The target, a D-isomer specific 2-hydroxyacid dehydrogenase NAD-binding protein from Tistrella: MRIAIWTPNARDLIADRVAAAGHEPAVALNGEDFARILAEGVDMVAMISQFWSPKVRDLAAAAMPRLKLVQLLTAGFDPLDAHGVPAGLMVANAGGSYSPTVAEHAVAMMLALLRRLPQAGIAQAHQNWDRGILREMGSLEGRTVTMLGFGSIGEETAKRLKPFGARIIAVTRSARPHDLADEAVRIDDLATVLPRSDVLYACLPLGDATRGLIGRQVLAALPRHALVINVARGPVIDQTALLEALLSGSIAGAGIDVADPEPLPADAPLWRAPNLIITPHVAGGGSGAIDERLAAVTMTNLARLQAGEVILHPVQPRVE

The starting design, a 64-residue minibinder: KKRYLLEYWATDADGNQTYDYDFIEFSADEDGQEIKNVLEAFEEYLENMHPGGKAHLKLEEVPY

Here is the predicted structure of the unmutated complex.
Amino acid sequence: MRIAIWTPNARDLIADRVAAAGHEPAVALNGEDFARILAEGVDMVAMISQFWSPKVRDLAAAAMPRLKLVQLLTAGFDPLDAHGVPAGLMVANAGGSYSPTVAEHAVAMMLALLRRLPQAGIAQAHQNWDRGILREMGSLEGRTVTMLGFGSIGEETAKRLKPFGARIIAVTRSARPHDLADEAVRIDDLATVLPRSDVLYACLPLGDATRGLIGRQVLAALPRHALVINVARGPVIDQTALLEALLSGSIAGAGIDVADPEPLPADAPLWRAPNLIITPHVAGGGSGAIDERLAAVTMTNLARLQAGEVILHPVQPRVE
Amino acid sequence: KKRYLLEYWATDADGNQTYDYDFIEFSADEDGQEIKNVLEAFEEYLENMHPGGKAHLKLEEVPY
Repeated sequence: MRIAIWTPNARDLIADRVAAAGHEPAVALNGEDFARILAEGVDMVAMISQFWSPKVRDLAAAAMPRLKLVQLLTAGFDPLDAHGVPAGLMVANAGGSYSPTVAEHAVAMMLALLRRLPQAGIAQAHQNWDRGILREMGSLEGRTVTMLGFGSIGEETAKRLKPFGARIIAVTRSARPHDLADEAVRIDDLATVLPRSDVLYACLPLGDATRGLIGRQVLAALPRHALVINVARGPVIDQTALLEALLSGSIAGAGIDVADPEPLPADAPLWRAPNLIITPHVAGGGSGAIDERLAAVTMTNLARLQAGEVILHPVQPRVE
Repeated sequence: KKRYLLEYWATDADGNQTYDYDFIEFSADEDGQEIKNVLEAFEEYLENMHPGGKAHLKLEEVPY
């Protein structure tokens, strides 16, 4: 099969694996190359969603019915929603390719908050040997982490938390048991576990049911020592309620990699919240292993397409 | 293998914004043409998402 490859990363790795599997890689170096390659005919495309445009949509439509699948090398597909995709074109996202790295970031935020690392950094900047940080210092050992969502990111996070001796409550729609979760609870029963949640961790998709899920009532039901971690989407937390909880001390701290809106405006009061770590939507970055996983998911779906099997990680962008 | 950090943003007249970062890696880039091609593609992305907004791109080589 012939696969067009247009991406600023993982490009040569994907091309080499495609060739080694006996298929034909067609590497695009720019939009003109991509247009020519699609006009010659391809069965599949591997690309980042940022390169999707109205022009690319029209090129993809003209390449059908031979073109069957666009494999995105990104989790998000906002440009495909914005510009539309041709009817009948299958689209898959990167699946869990970023999940191990996001999970690592989430655990880093939990540890930084528990071990008082931001406060130690401030003390270090003033050459202050401040043992007072010990009074509020904690550990993951024996702590309950209540996970809102238990998809790929949730599973990778639980894998990393278990060696620390943490207990896991998985909160999902179905409450299906999982080997990495000590308890499985339906999202409708969230209130029953909040009083014993030492960390409340959001890694679930944004939707009508999850917008504002972590609001004033949820935050008020947490113990005063609780931490809140959000690596999902900004609107999952009511940010005004989060600021109020941090200022009053009704929760001990929070870590967020996402905000509402993004970028968080420079004058937003959230910047001044006590015991808050803000990272600028970078949880999925900084690992060389991501390219290996992007290549693996691409090769898996190439093989499935060839075999007439169901594609992994399908998404449903707006049809144009 | 060279690694870059691309910082990119655009704001349209309605105040809608994209502001983001990506790591970009090349195995070889004999004359800087791959860098140019990538920057043009991201500029086009920003212009398509934010019509009438000015695209801004900042590229810095970083340790692998």

The binder's first helix lay across target Ile48, Gln50, Phe51 and Pro79, while its second strand ran from target Pro263 to Pro8, where binder Glu25 made a backbone hydrogen bond. All structures and outcomes here are computed predictions, untested by experiment.

Trial 1 made Tyr45→Val in the helix, where the ring had rested on target Gln50 and Pro79. With this mutation, the binder was predicted to rank far below the running best. Valine reached target Gln50 and Phe51 but not Pro79, the binder shifted, and the backbone bond to target Pro8 disappeared. The position probably needed tyrosine's reach.

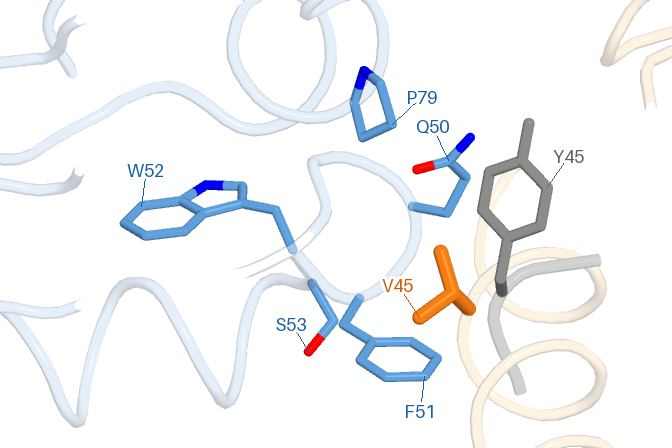
Tyr45→Val, with the old side chain gray, the new one orange, and target residues including Gln50, Phe51 and Pro79 blue. Each close-up shows one of several predicted models, with close polar atoms joined by dashes; the text counts only contacts that most of the models share.

Trial 2 made Thr18→Ile at a second-strand position with no consistent target contact. The mutation was computed to be neutral for binding. Isoleucine found no partner either, which probably explains the indifference, although some contacts rearranged elsewhere.

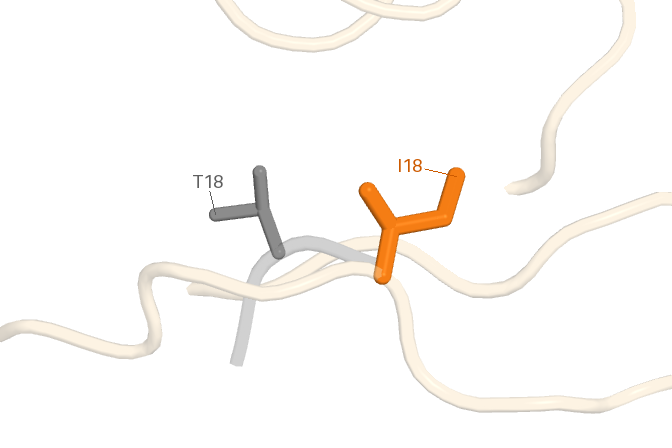
Thr18→Ile, with the old binder superposed on the new pose and no target residue near enough to draw.

Trial 3 combined Trp9→Ala/Gln17→Ser/Ile24→Val/Asn48→Asp. Gln17 had touched target Pro263 and Ile24 target Pro8; Asn48 had grazed target Ser53, Pro54 and His83, and Trp9 had no regular partner. When these were introduced, the modelled complex was weaker. Ser17 let go of the target, while Val24 and Asp48 kept the old contacts. Removing a large ring from the sheet or adding charge at the rim may have cost something, but neither was isolated.

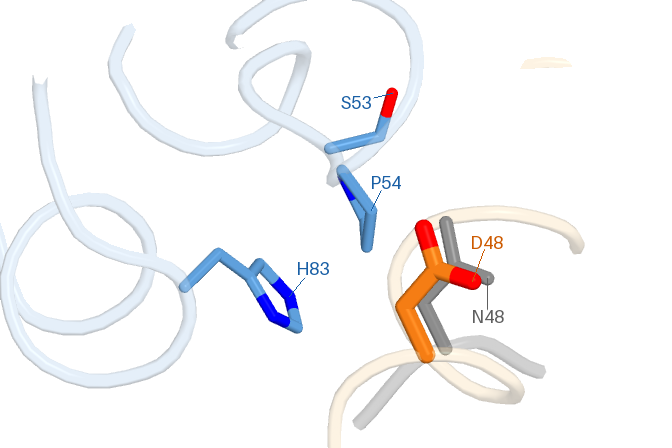
Asn48→Asp beside target Ser53, Pro54 and His83.

Trial 4 made Ile24→Leu/Glu25→Val/Ala41→Asp. Both strand residues had engaged target Pro8, and helical Ala41 had sat against target Phe51. The predictions placed this binder alongside the running best. In a shifted pose, Leu24 added target Asn9 and Asp41 hydrogen-bonded to target Trp6, but Val25 lost the backbone bond. Gains and losses plausibly cancelled.

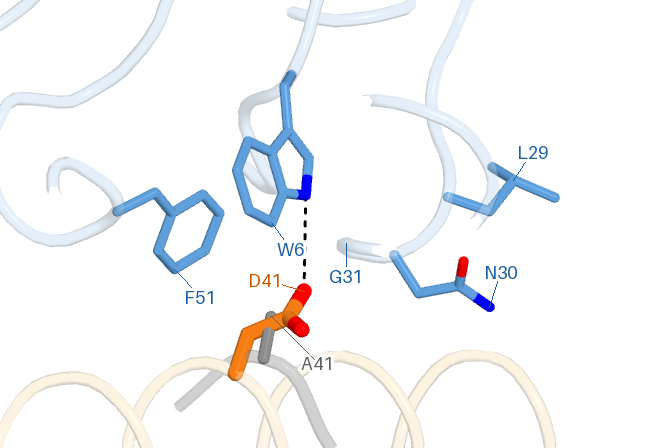
Ala41→Asp among target Trp6, Leu29, Asn30 and Phe51.

Trial 5 made Phe23→His/Ile24→Val/Glu34→Leu. Phe23 had lain on target Gly286 and Ile24 on target Pro8, while Glu34 had formed a salt bridge with target Arg11. The set was predicted to be neutral for binding. His23 bonded to the backbone of target His281 and touched target Val282, perhaps offsetting the lost salt bridge and a looser hold on target Pro8.

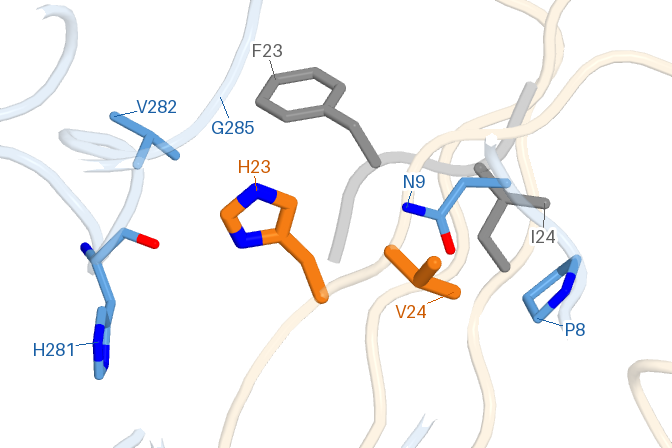
Phe23→His/Ile24→Val near target Pro8, Asn9, His281 and Val282, with the old binder superposed on the new pose.

Trial 6 made Ile24→Val/Ser27→Asp/Asn48→Leu. Ile24 had met target Pro8, loop residue Ser27 had hydrogen-bonded to target Asp12, and Asn48 had only skimmed the surface. With these introduced, the computed complex was tighter, and the design became the running best. Leu48 settled against target Ser53 and Pro54, Val24 kept its contact, and Asp27 faced the like charge of target Asp12. Leucine's nonpolar packing seems the likeliest benefit, though it was not tested alone.

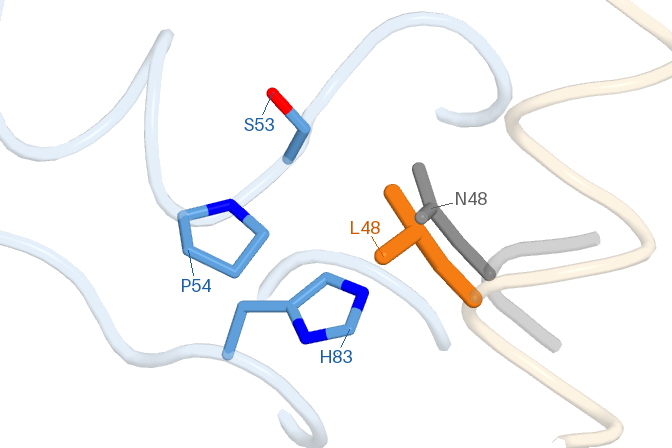
Asn48→Leu beside target Ser53, Pro54 and His83.

Trial 7 made Gln17→Ile/Tyr21→Phe/Glu34→Asp/Phe42→Leu. Gln17 had brushed target Glu262 and Pro263, Tyr21 had bonded to the backbone of target Gly285, and Glu34 had paired with target Arg11. Phe42 had nestled among target Pro8, Ile48, Gln50 and Phe51. This binder was expected to rank far below the running best. No reliable binding mode emerged, so I can only suspect the missing hydroxyl, the shortened acid or the lost ring.

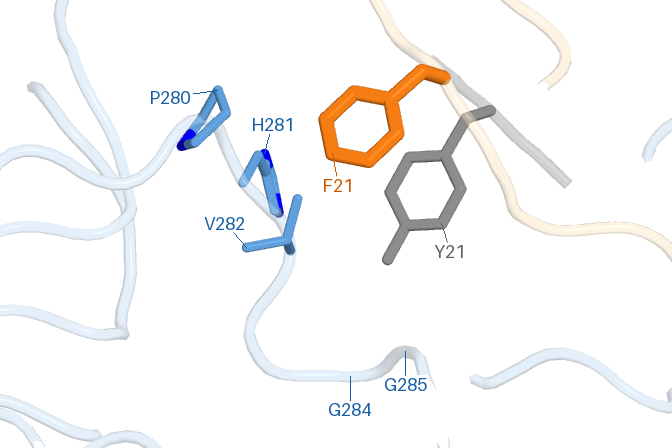
Tyr21→Phe near target His281, Val282 and Gly285.

Trial 8 made Val24→Ile/Phe26→His/Glu34→Asp/Val38→Ala. Both valines had pressed on target Pro8, and Phe26 had grazed target Arg11, the partner of Glu34. The combination was predicted to be strongly unfavorable for binding. The binder could not be placed with confidence. Alanine may have left a cavity and aspartate may have fallen short of the arginine, but the effects could not be separated.

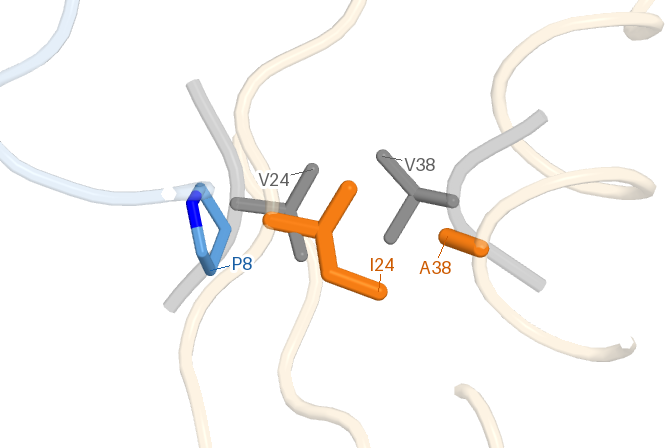
Val24→Ile/Val38→Ala around target Pro8.

Trial 9 made Tyr19→His/Asp22→Asn/Phe23→Ala/Ala41→Gly. Tyr19 had covered target Pro263 and Ala41 target Phe51; Asp22 had skimmed target Asn9 and Gln50, and the Phe23 backbone had bonded to that asparagine. The modelled complex was about as tight as before. The binder moved, all four positions made little or no contact, and binder Trp9 and Lys1 engaged target Pro263 and Asp12, respectively, possibly compensating.

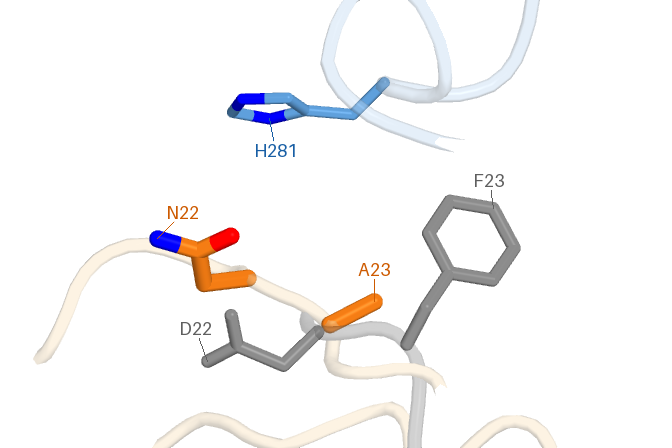
Asp22→Asn/Phe23→Ala near target His281, with the old binder superposed on the new pose.

Trial 10 made Val38→Glu, replacing a helix residue that had leaned on target Pro8. With glutamate there, the binder was predicted to fall far below the running best. There was no trustworthy pose to inspect, but burying a carboxylate against a proline ring would probably cost hydration and return little.

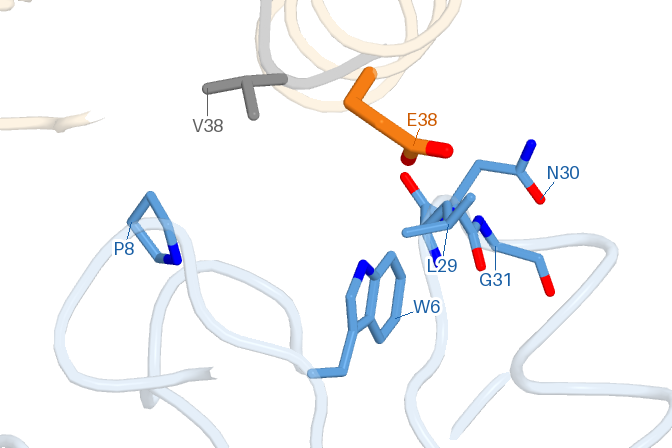
Val38→Glu superposed on the earlier design's pose, near target Trp6, Pro8 and Leu29.

Trial 11 made Asp22→Ile on the second strand, where the acid had made only glancing contact with target Asn9 and Gln50. The mutation was computed to be favorable for binding and was carried forward. Ile22 packed against target Ile48, although binder Phe23 and Phe42 gave up their contacts with target Asn9 and Pro8. A branched hydrocarbon presumably suited both the strand and this nonpolar patch.

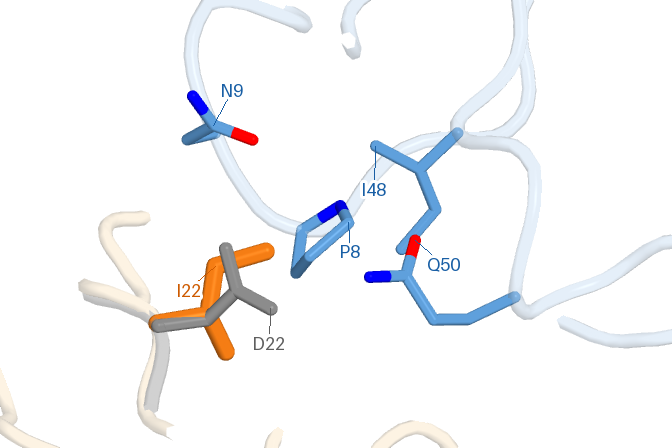
Asp22→Ile among target Pro8, Asn9, Ile48 and Gln50.

Trial 12 made Gln17→Arg/Val24→Ile/Phe26→Lys/Met49→Tyr. Gln17 had been peripheral, Val24 and Phe26 had shared target Pro8, with Phe26 also on target Arg11, and Met49 had spanned target Asp78, Pro79 and Ala82. When these were introduced, the predicted complex was weaker. Arg17 and Ile24 changed little, but Lys26 disengaged, Tyr49 missed target Pro79, and binder Leu48 lost its packing. A rigid ring may have fitted this end of the helix less well than flexible methionine.

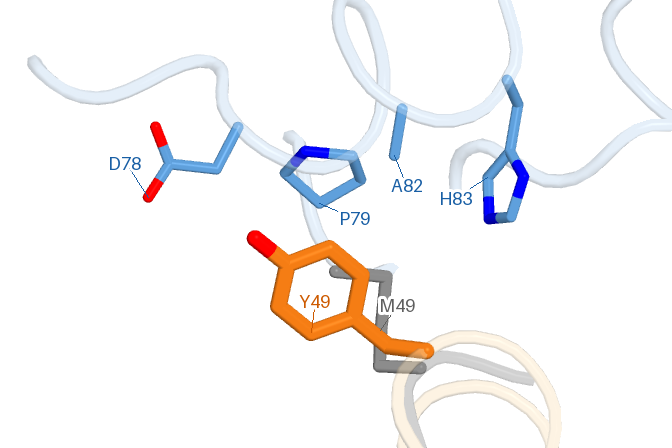
Met49→Tyr beside target Asp78, Pro79, Ala82 and His83.

Trial 13 made Tyr8→Asn on the first strand, where tyrosine had hydrogen-bonded to target Gln50. The binder was computed to rank far below the running best. Asparagine made no lasting contact, and binder Tyr19 left target Pro263. Though polar, asparagine was probably too short to replace the bond, and the ring may also have supported the fold.

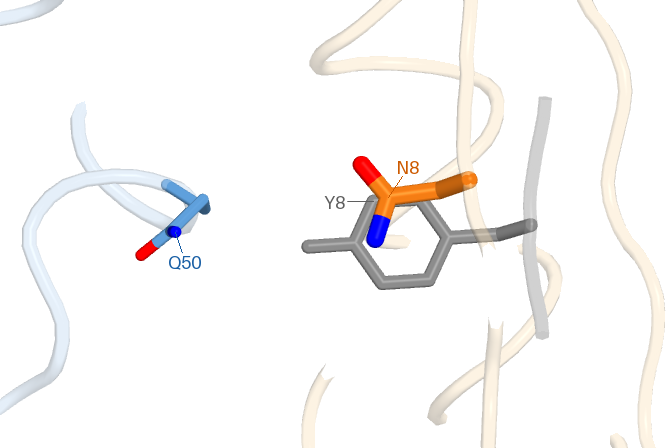
Tyr8→Asn opposite target Gln50.

Trial 14 made Asn37→Gly/Phe42→Ile/Tyr45→Met/Leu48→Arg along the helix. Asn37 had bonded to the backbone of target Leu29, the two rings had flanked target Gln50, and Leu48 had covered target Ser53 and Pro54. The set was predicted to be strongly unfavorable for binding. In the displaced pose, Gly37 and Ile42 contributed little, Met45 lay toward target Asp78, Pro79 and Ala82, and Arg48 approached target Arg318. Lost aromatic packing, charge repulsion and a glycine-loosened helix could all have contributed.

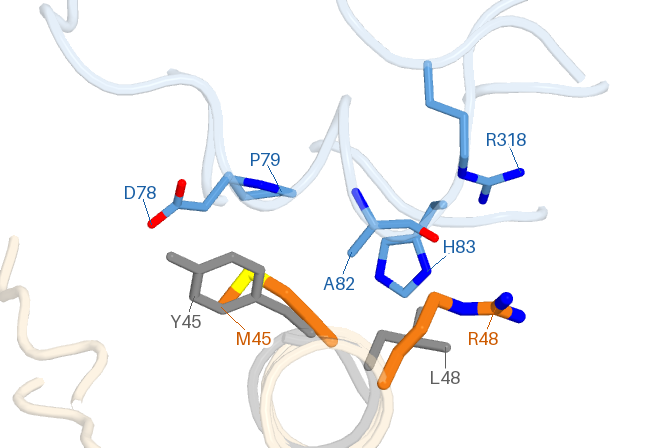
Tyr45→Met/Leu48→Arg near target Asp78, Pro79, Ala82 and Arg318, with the old binder superposed on the new pose.

Trial 15 made Gln17→Ser, where glutamine had lightly touched target Glu262 and Pro263. With serine introduced, the modelled complex was essentially no different in strength. Serine still grazed target Glu262, suggesting that this edge position carried little load.

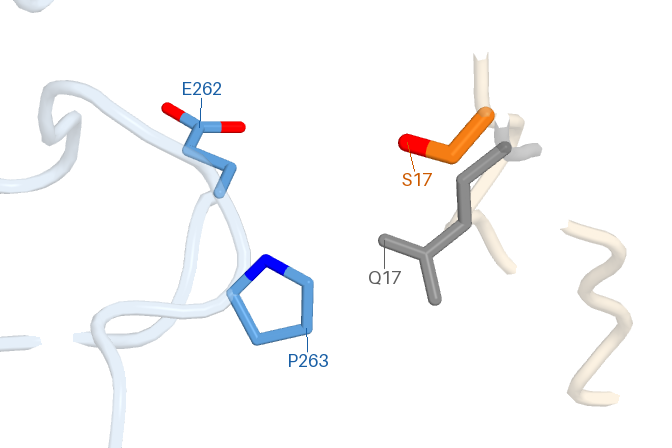
Gln17→Ser beside target Glu262 and Pro263.

Trial 16 made Phe26→Val/Asp31→Glu/Gly32→Glu/Val38→Ile. Phe26 had contacted target Pro8 and Arg11, and Val38 the same proline; the other two, early in the helix, had no regular partners. This binder was predicted to rank above the running best and replaced it. Ile38 only brushed the proline, and the other new residues made no steady contact, but binder Lys1 formed a salt bridge with target Asp12, which binder Asp27 no longer crowded. The mutated residues' own contacts do not explain the gain; better charge pairing or a steadier helix might.

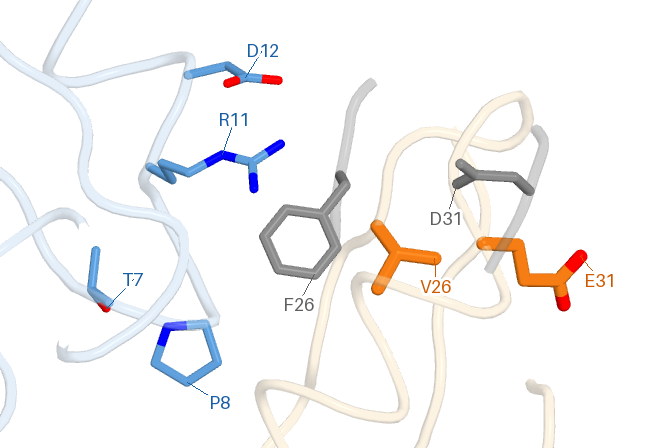
Phe26→Val/Asp31→Glu with target Pro8, Arg11 and Asp12.

The best design overall carried Asp22→Ile/Ile24→Val/Phe26→Val/Ser27→Asp/Asp31→Glu/Gly32→Glu/Val38→Ile/Asn48→Leu. Its interface was confidently modelled, and it was predicted to bind far better than the start.

Its sequence: KKRYLLEYWATDADGNQTYDYIFVEVDADEEEQEIKNILEAFEEYLELMHPGGKAHLKLEEVPY

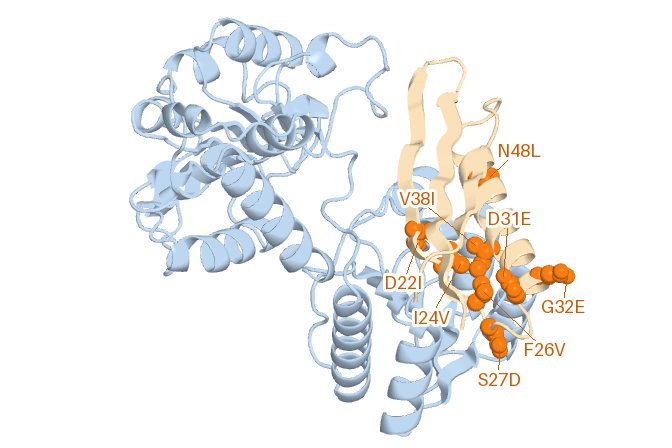
The whole final complex, with the target pale blue, the binder pale orange and side chains that differ from the start as orange spheres.

For this target, the predictions favor a helix presenting aromatic Phe42 and Tyr45 around target Gln50, Phe51 and Pro79, with binder Tyr8 reaching in to hydrogen-bond to that glutamine. Around this core they favor aliphatic side chains: Ile22 against target Ile48, Val24 and a valine or isoleucine at 38 near target Pro8, and, on less direct evidence, Leu48 and Met49 toward target Pro54 and Pro79. Worth keeping, though never tested singly, are the polar links from binder Tyr21, Glu34 and Asn37 to target Gly285, Arg11 and Leu29, respectively. Binder positions 17, 18, 23 and 41 appear more forgiving. Above all, the predictions argue against shrinking Tyr8 or Tyr45 and against placing an acid at binder position 22 or 38.